Interviewer: The site on our target, the molybdopterin synthase catalytic subunit from Gammaproteobacteria, mixes oily and aromatic side chains with charged ones. How does a 64-residue minibinder cover the former while accommodating the latter?

The target is: MMSTRINCQVQHDDFDVAAVYQTLQQTPLCGAVVLFVGLVRQQFDGQLQALELEHYPQMTEKAMRKIAQEACERFDIHALEVIHRVGVLAPQDQIVLVGAAAPHRSDAFAAAQFLMDFLKNQVPIWKKVHVLEQGAPQAQWVDIKQSDIQAAARWQFQTT

The starting binder is: RRPLIIKILNLPGLTITFIFREGDSVPTLAYKIDEDAPDGDEVFYDREKGQIITKAEFERLLNQ

Here is the predicted structure of the unmutated complex.
Amino acid sequence: MMSTRINCQVQHDDFDVAAVYQTLQQTPLCGAVVLFVGLVRQQFDGQLQALELEHYPQMTEKAMRKIAQEACERFDIHALEVIHRVGVLAPQDQIVLVGAAAPHRSDAFAAAQFLMDFLKNQVPIWKKVHVLEQGAPQAQWVDIKQSDIQAAARWQFQTT
Amino acid sequence: RRPLIIKILNLPGLTITFIFREGDSVPTLAYKIDEDAPDGDEVFYDREKGQIITKAEFERLLNQ
Repeated sequence: MMSTRINCQVQHDDFDVAAVYQTLQQTPLCGAVVLFVGLVRQQFDGQLQALELEHYPQMTEKAMRKIAQEACERFDIHALEVIHRVGVLAPQDQIVLVGAAAPHRSDAFAAAQFLMDFLKNQVPIWKKVHVLEQGAPQAQWVDIKQSDIQAAARWQFQTT
Repeated sequence: RRPLIIKILNLPGLTITFIFREGDSVPTLAYKIDEDAPDGDEVFYDREKGQIITKAEFERLLNQ
């Protein structure tokens, strides 16, 4: 019986997308690899200085692993890579990578979408934006958006 | 002493509880119960210290 390979990482350092792709490409019996990379988008009329991400040790990575395991139960996935950065990131920096290797593209796409919906809404990573307002620095924690909560809810869990 | 607000993340075999003081945008305390972990199926975290703490210390902080 072939087991699915899952790698979940929460880290400060950047990640090498090409290296992750090469690992996923080597997954036996797969005809599809899907990669998603989230970036810090410049906002606030160019006034975003930084996005600061804070995680909850042992809780964030465990939640990510549980979601990845659920994806493997729902879809025919042979390998998953989930890497989320924390700390202070600049506009255009990489935030998150989700990679899925599967025999068929429909499962690879579905798994990547499933993981991203939960990473945005349920995984405990908090965001603080650092912006300039009329030349003065401001920092504000971002509340979880209602639309992100509803997006995650469309992927039902049995435990309520 | 502002009231506590509790949010819970439920996943299969894993519960994470986030504890806010009213008006805070981020939880000040959190803990998890991981039914799949053989040891340390409870982990308690103090955000202000940035540390994993004991259950006793967690309970003390809740009563402040």

Designer: All structures and binding effects here are computed, not measured. Initially, binder L11 and L14 lie against the target helix bearing K62, A63 and K66, while binder V26 and P27 meet the target's aromatic patch of Y56, W126 and W141. Every mutation is in the binder, and the starting design is the first running best.

Interviewer: Is the variant with V26→Q, K32→F and G50→K predicted to bind worse than the running best?

Designer: Yes, worse. V26 loses its place against target W126 and W141 to a polar amide, which may matter, but the variant has no reliable pose to inspect.

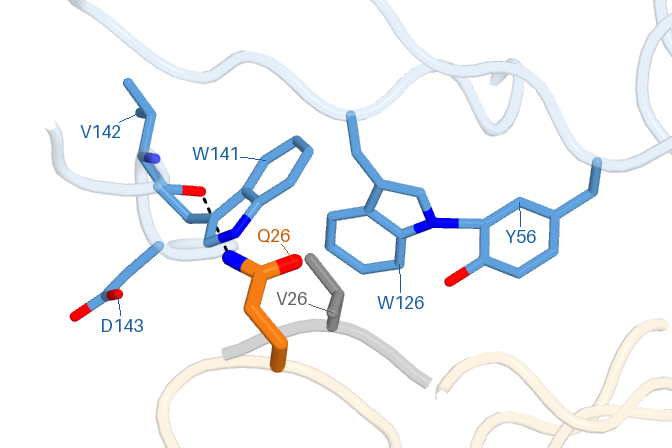
V26→Q near target W126 and W141, with the old side chain gray, the new one orange and target residues blue. The close-ups each come from a single predicted structure, whose polar contacts are dashed; the discussion ignores those that don't recur across predictions.

Interviewer: Does predicted binding rise with P12→W, P27→L and R47→K?

Designer: No, it falls sharply, and the pose is uncertain. The prolines' backbones hydrogen-bond to target K66 and Y56, so replacing these rigid residues may unsettle both loops. R47, paired with target E54, changes too.

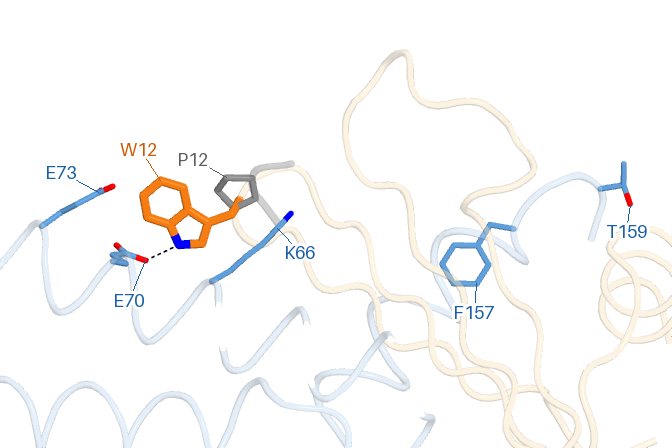
P12→W near target K66, E70 and F157.

Interviewer: Are L11→V, L14→I and D36→N favourable or unfavourable in the model?

Designer: Unfavourable, with no dependable pose. Side chains that branch near the backbone may fit the target helix less well than leucine, and asparagine lacks the charge that pairs D36 with target K66.

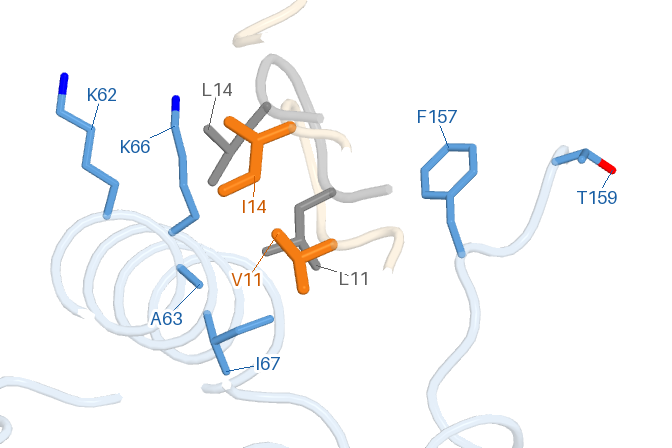
L11→V and L14→I near target K62, A63, K66 and I67.

Interviewer: Is predicted binding worse with just K32→F and G50→K?

Designer: No, it is about equivalent, so the starting design stays. F32 adds target K62 to its contacts with Q58 and M59, and K50 forms a salt bridge with target E54, but P12 loses its hydrogen bond. The comparison implicates V26→Q in the first variant's decline.

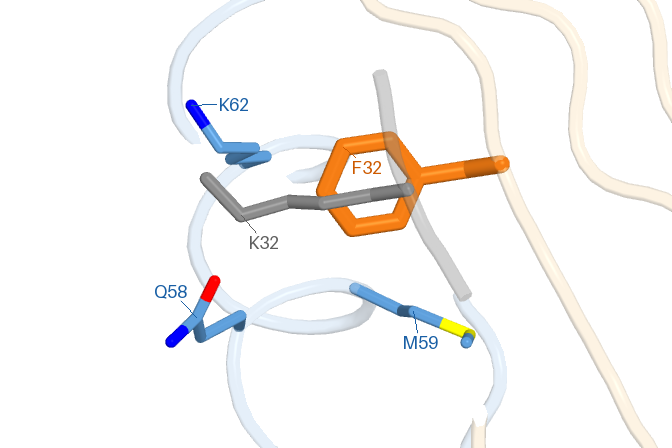
K32→F near target Q58, M59 and K62.

Interviewer: Does computed binding rise after L9→Q and R47→N?

Designer: No, it drops steeply. Originally L9 touches target Q122, and R47 spans target E54 and W141. Losing arginine's charge and reach could hurt in this setting, though no trustworthy pose emerges to separate the effects.

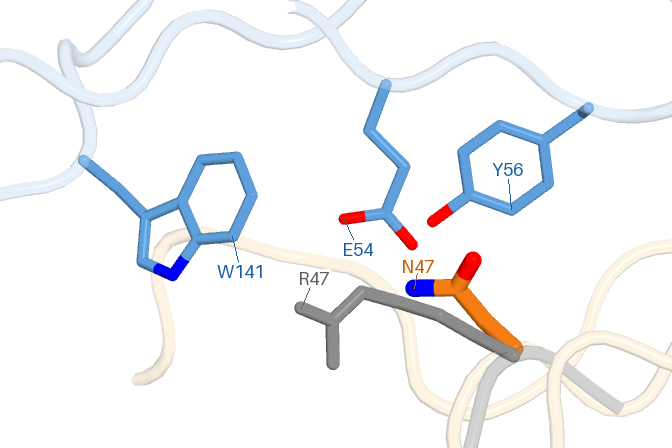
R47→N near target E54, Y56 and W141, with the variant laid onto the earlier design's pose.

Interviewer: How does the model judge A30→D, D34→W and Y45→V?

Designer: Strongly unfavourable, with the placement unresolved. Each is suspect: A30→D puts charge beside target Y56 and M59, D34→W removes a salt bridge to target K62, and Y45→V removes a ring from target Y56 and P57.

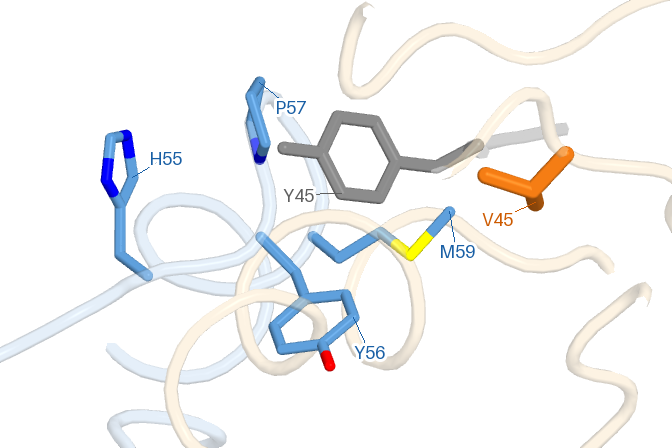
Y45→V near target Y56 and P57, with the variant laid onto the earlier design's pose.

Interviewer: Are T17→I, K32→F and F44→P expected to bind worse than the running best?

Designer: Yes, worse. The binder shifts, F32 meets target Y56 and M59, and L11 and P12 let go of target K66. Neither I17 nor P44 makes steady contact. Proline lacks a backbone NH and may distort its strand.

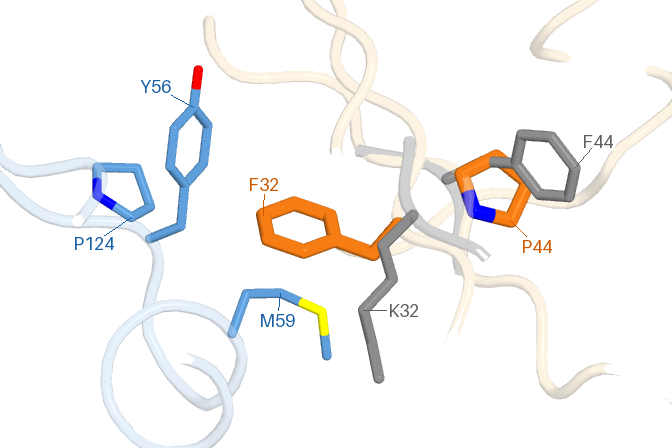
K32→F and F44→P near target Y56 and M59, with the old binder laid onto the new pose.

Interviewer: Does predicted binding rise after G13→E, S25→R and Y31→H?

Designer: No, it falls a long way, leaving no clear pose. Arginine may be too bulky where S25 touches target W141 and hydrogen-bonds to D143. G13 and Y31 only graze the target, but could matter for the fold.

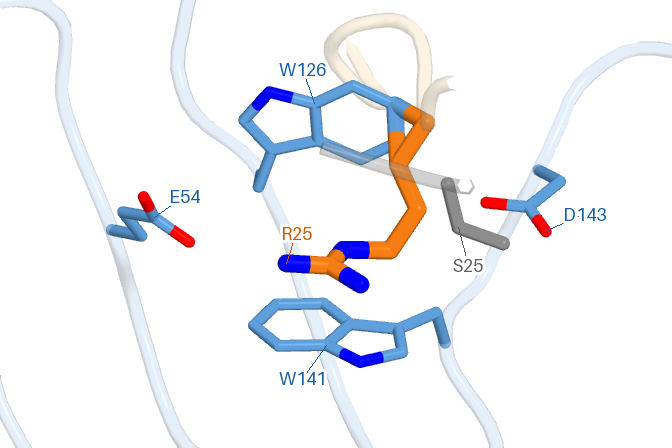
S25→R near target W141 and D143.

Interviewer: Are V26→W, P27→F and R47→W computed to be favourable or unfavourable?

Designer: Very unfavourable. The original residues all touch the target's aromatic patch. Larger rings may crowd it, and tryptophan cannot keep the salt bridge to target E54, but the model settles on no pose to confirm this.

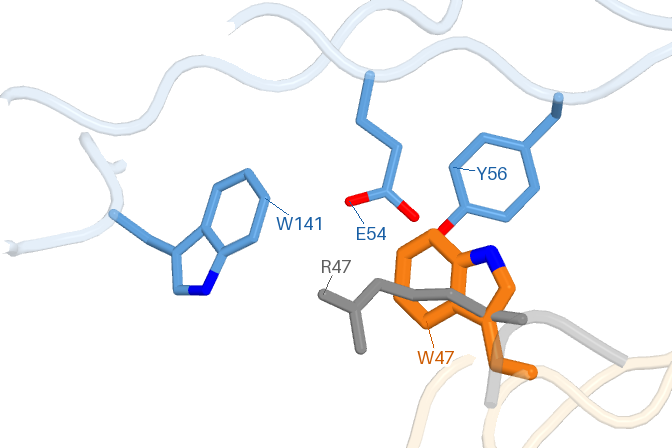
R47→W near target E54, Y56 and W141, with the variant laid onto the earlier design's pose.

Interviewer: Is the variant with L9→Q, D46→Y and G50→K worse in the predictions?

Designer: No, it is better, and becomes the running best. Q9 hydrogen-bonds to the side chain and backbone of target Q122, which leucine's side chain cannot do. K50 just brushes target E54, and Y46 has no steady partner. The pose shifts, pairing D34 with target K66 as P12 loses its hold. Q9 is a plausible contributor, but is not isolated.

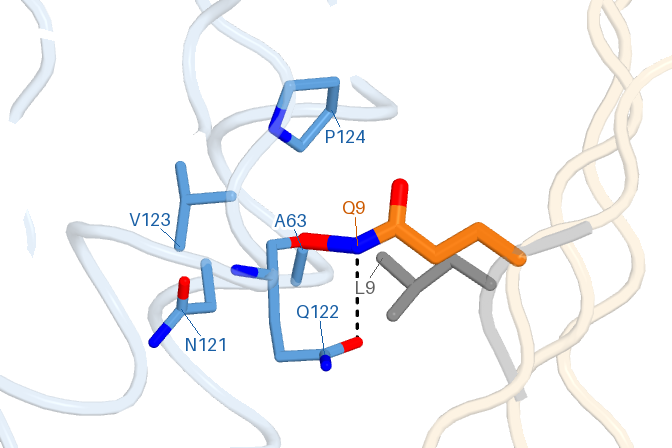
L9→Q near target N121, Q122 and P124.

Interviewer: Does computed binding rise with F20→Y and V26→Q?

Designer: No, it falls sharply. Y20 grazes target W126 as F20 does, and Q26 keeps valine's contacts with target W126 and W141. The contacts don't explain the drop, though burying polar groups here might be costly.

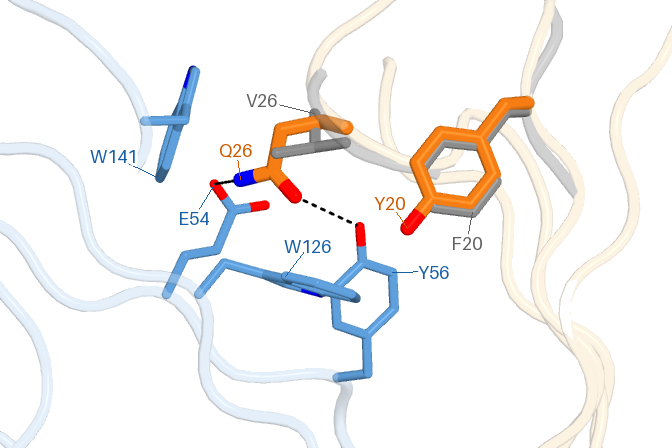
V26→Q and F20→Y near target W126 and W141.

Interviewer: What is the predicted effect of V26→Q with K32→F?

Designer: Unfavourable. The binder moves, leaving Q26 with only target W141 and F32 with only target M59. P27 also loses its hydrogen bond to target Y56, and new contacts elsewhere apparently don't compensate.

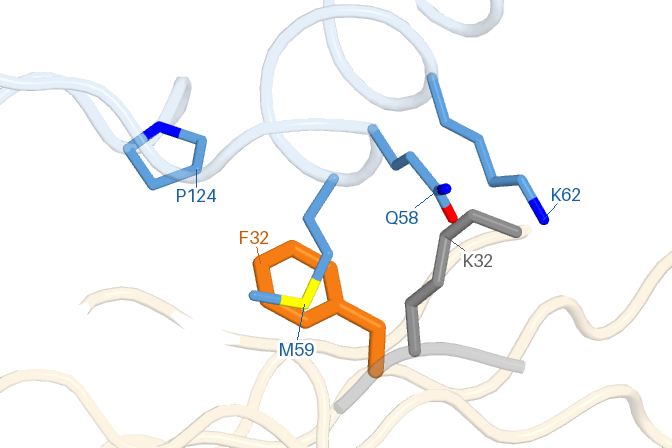
K32→F near target Q58, M59 and K62.

Interviewer: Is predicted binding worse with Q9→N and D34→E?

Designer: Yes, it is worse. The shorter N9 keeps only the bond to target Q122's backbone, while the longer E34 pairs with target K62 but loses K66. The pose shifts too. Length seems to matter even when the chemistry is conserved.

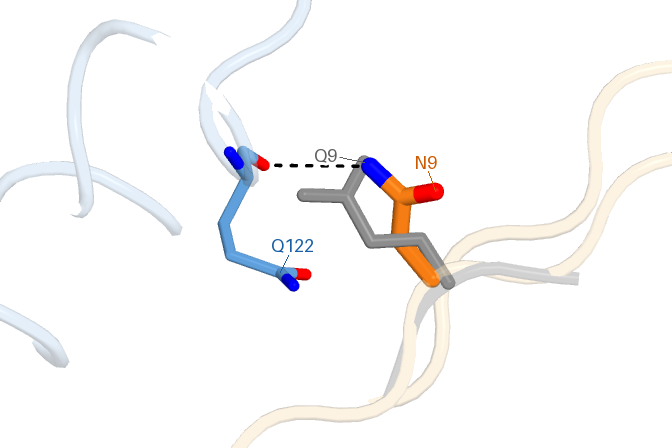
Q9→N near target Q122, with the old binder laid onto the new pose.

Interviewer: Does modelled binding rise after Q9→I and L11→Y?

Designer: No, it stays about flat, and neither is kept. I9 gives up glutamine's hydrogen bonds, but in the shifted pose Y11 bonds to target Q122's backbone and lies along target A63, K66 and I67. One position may be covering for the other.

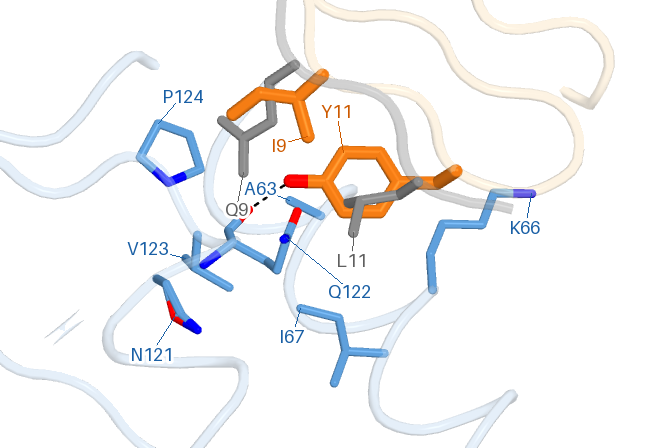
L11→Y and Q9→I near target A63, K66, I67 and Q122.

Interviewer: Are K32→F and R47→N favourable or unfavourable in the model?

Designer: Strongly favourable, making a new running best. F32 rests on target M59 and K62, while N47 gives up the salt bridge to target E54 and any steady contact. The binder resettles, bringing F18 onto target M59 and F44 onto target Q58 and K62. Both mutations appeared in poorer variants, so the gain probably depends on this combination and its new pose.

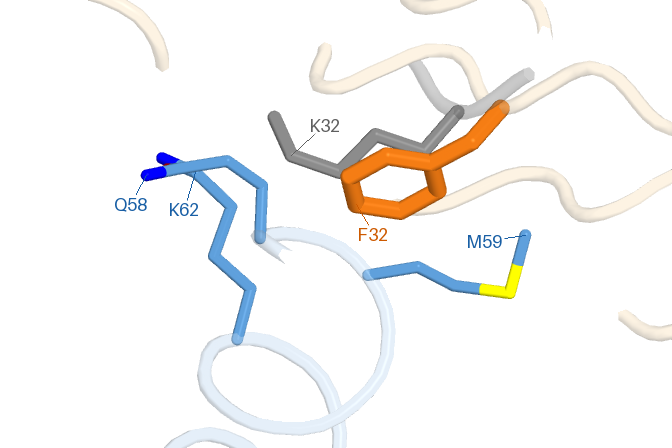
K32→F near target Q58, M59 and K62.

Interviewer: Is the variant with F20→Y, V26→Q and F44→V predicted to be worse?

Designer: No, it is better, and all three are carried forward. Y20 stays on target W126, and Q26 on W141. The smaller V44 withdraws from target K62, which gains a salt bridge with binder E42, perhaps because room opens up. F20→Y with V26→Q fared badly earlier, so either F44→V or the changed pose may make the difference.

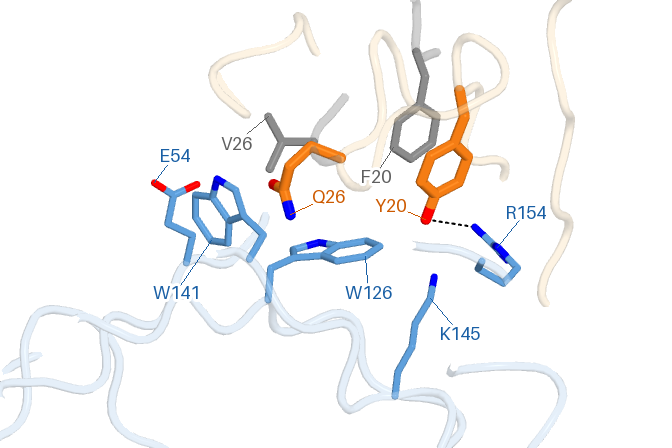
V26→Q and F20→Y near target W126 and W141.

Interviewer: Does predicted binding rise after Q26→W and E42→Y?

Designer: No, it falls steeply, with no reliable pose. Tyrosine cannot keep E42's salt bridge to target K62, and tryptophan may be too large beside target W141.

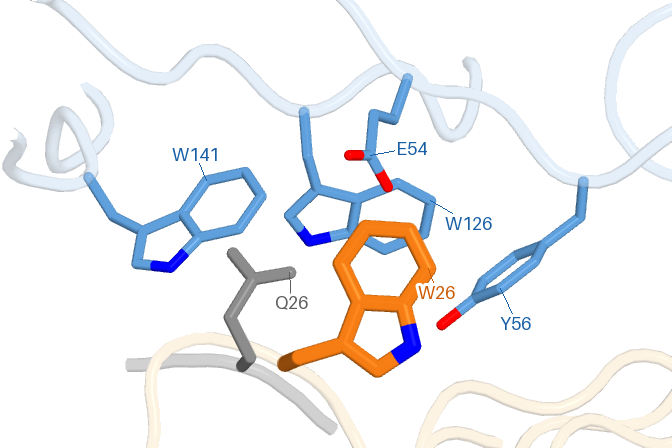
Q26→W near target W126 and W141.

Interviewer: How do the predictions judge K7→F and F18→Y?

Designer: Unfavourable. Position 7 has no steady target contact either way. Y18 retains target Y56, P124 and W126 but loses M59. Its hydroxyl may suit this oily pocket poorly, although an indirect effect of F7 remains possible.

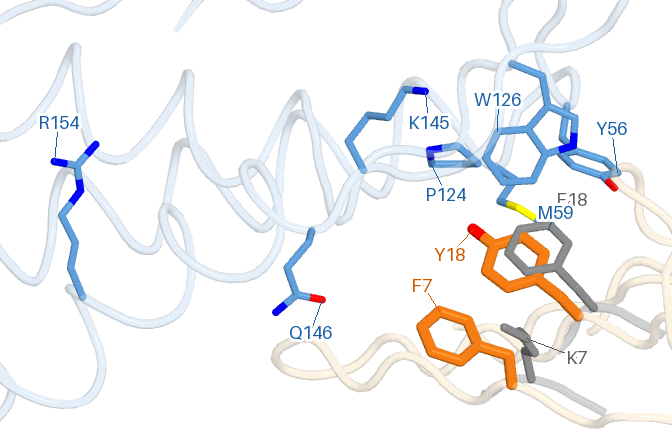
F18→Y and K7→F, with target Y56, M59, P124 and W126.

Interviewer: Which design comes out best overall?

Designer: The one carrying L9→Q, F20→Y, V26→Q, K32→F, F44→V, D46→Y, R47→N and G50→K. It is predicted to bind far better than the start, with a confidently modelled interface.

Its sequence is: RRPLIIKIQNLPGLTITFIYREGDSQPTLAYFIDEDAPDGDEVVYYNEKKQIITKAEFERLLNQ

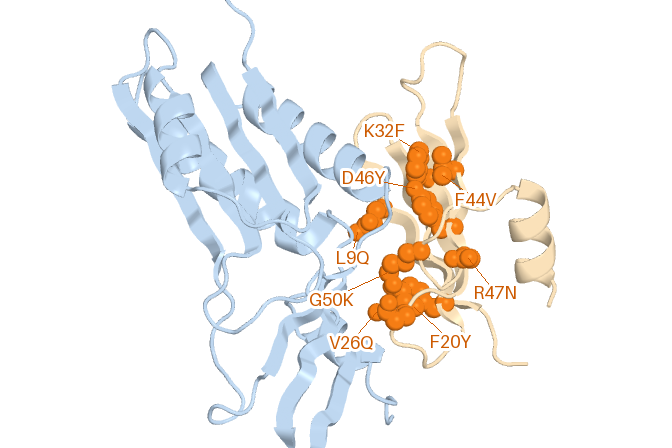
The whole final complex, with the target pale blue, the binder pale orange and side chains that differ from the start as orange spheres.

Interviewer: So what does this target want from a binder?

Designer: The predictions favor a hydrophobic centre. Binder I16, F18 and F32 gather around target M59, with F18 also reaching target Y56, P124 and W126. Leucines at 11 and 14 cover the target helix, P12's backbone bonds to target K66, and Y20, P27 and the small A30 line the aromatic patch.

Around that centre, they favor complementary charges: binder D34 and E42 for target K62, D36 for target K66, and K50 for target E54. Binder Y46, at first without a partner, ends up against target Y56 and M59, hydrogen-bonded to the backbone of target P57 and M59. Q9, by contrast, is not among the final contacts.

They discourage tryptophan at 26, replacing the loop prolines, removing the acids that face the target's lysines, and a hydroxyl at 18, although each was tried only alongside other mutations. Glutamine at 26, phenylalanine at 32 and asparagine at 47 appear in both better and worse variants, so judge them together with their neighbours and the pose they produce.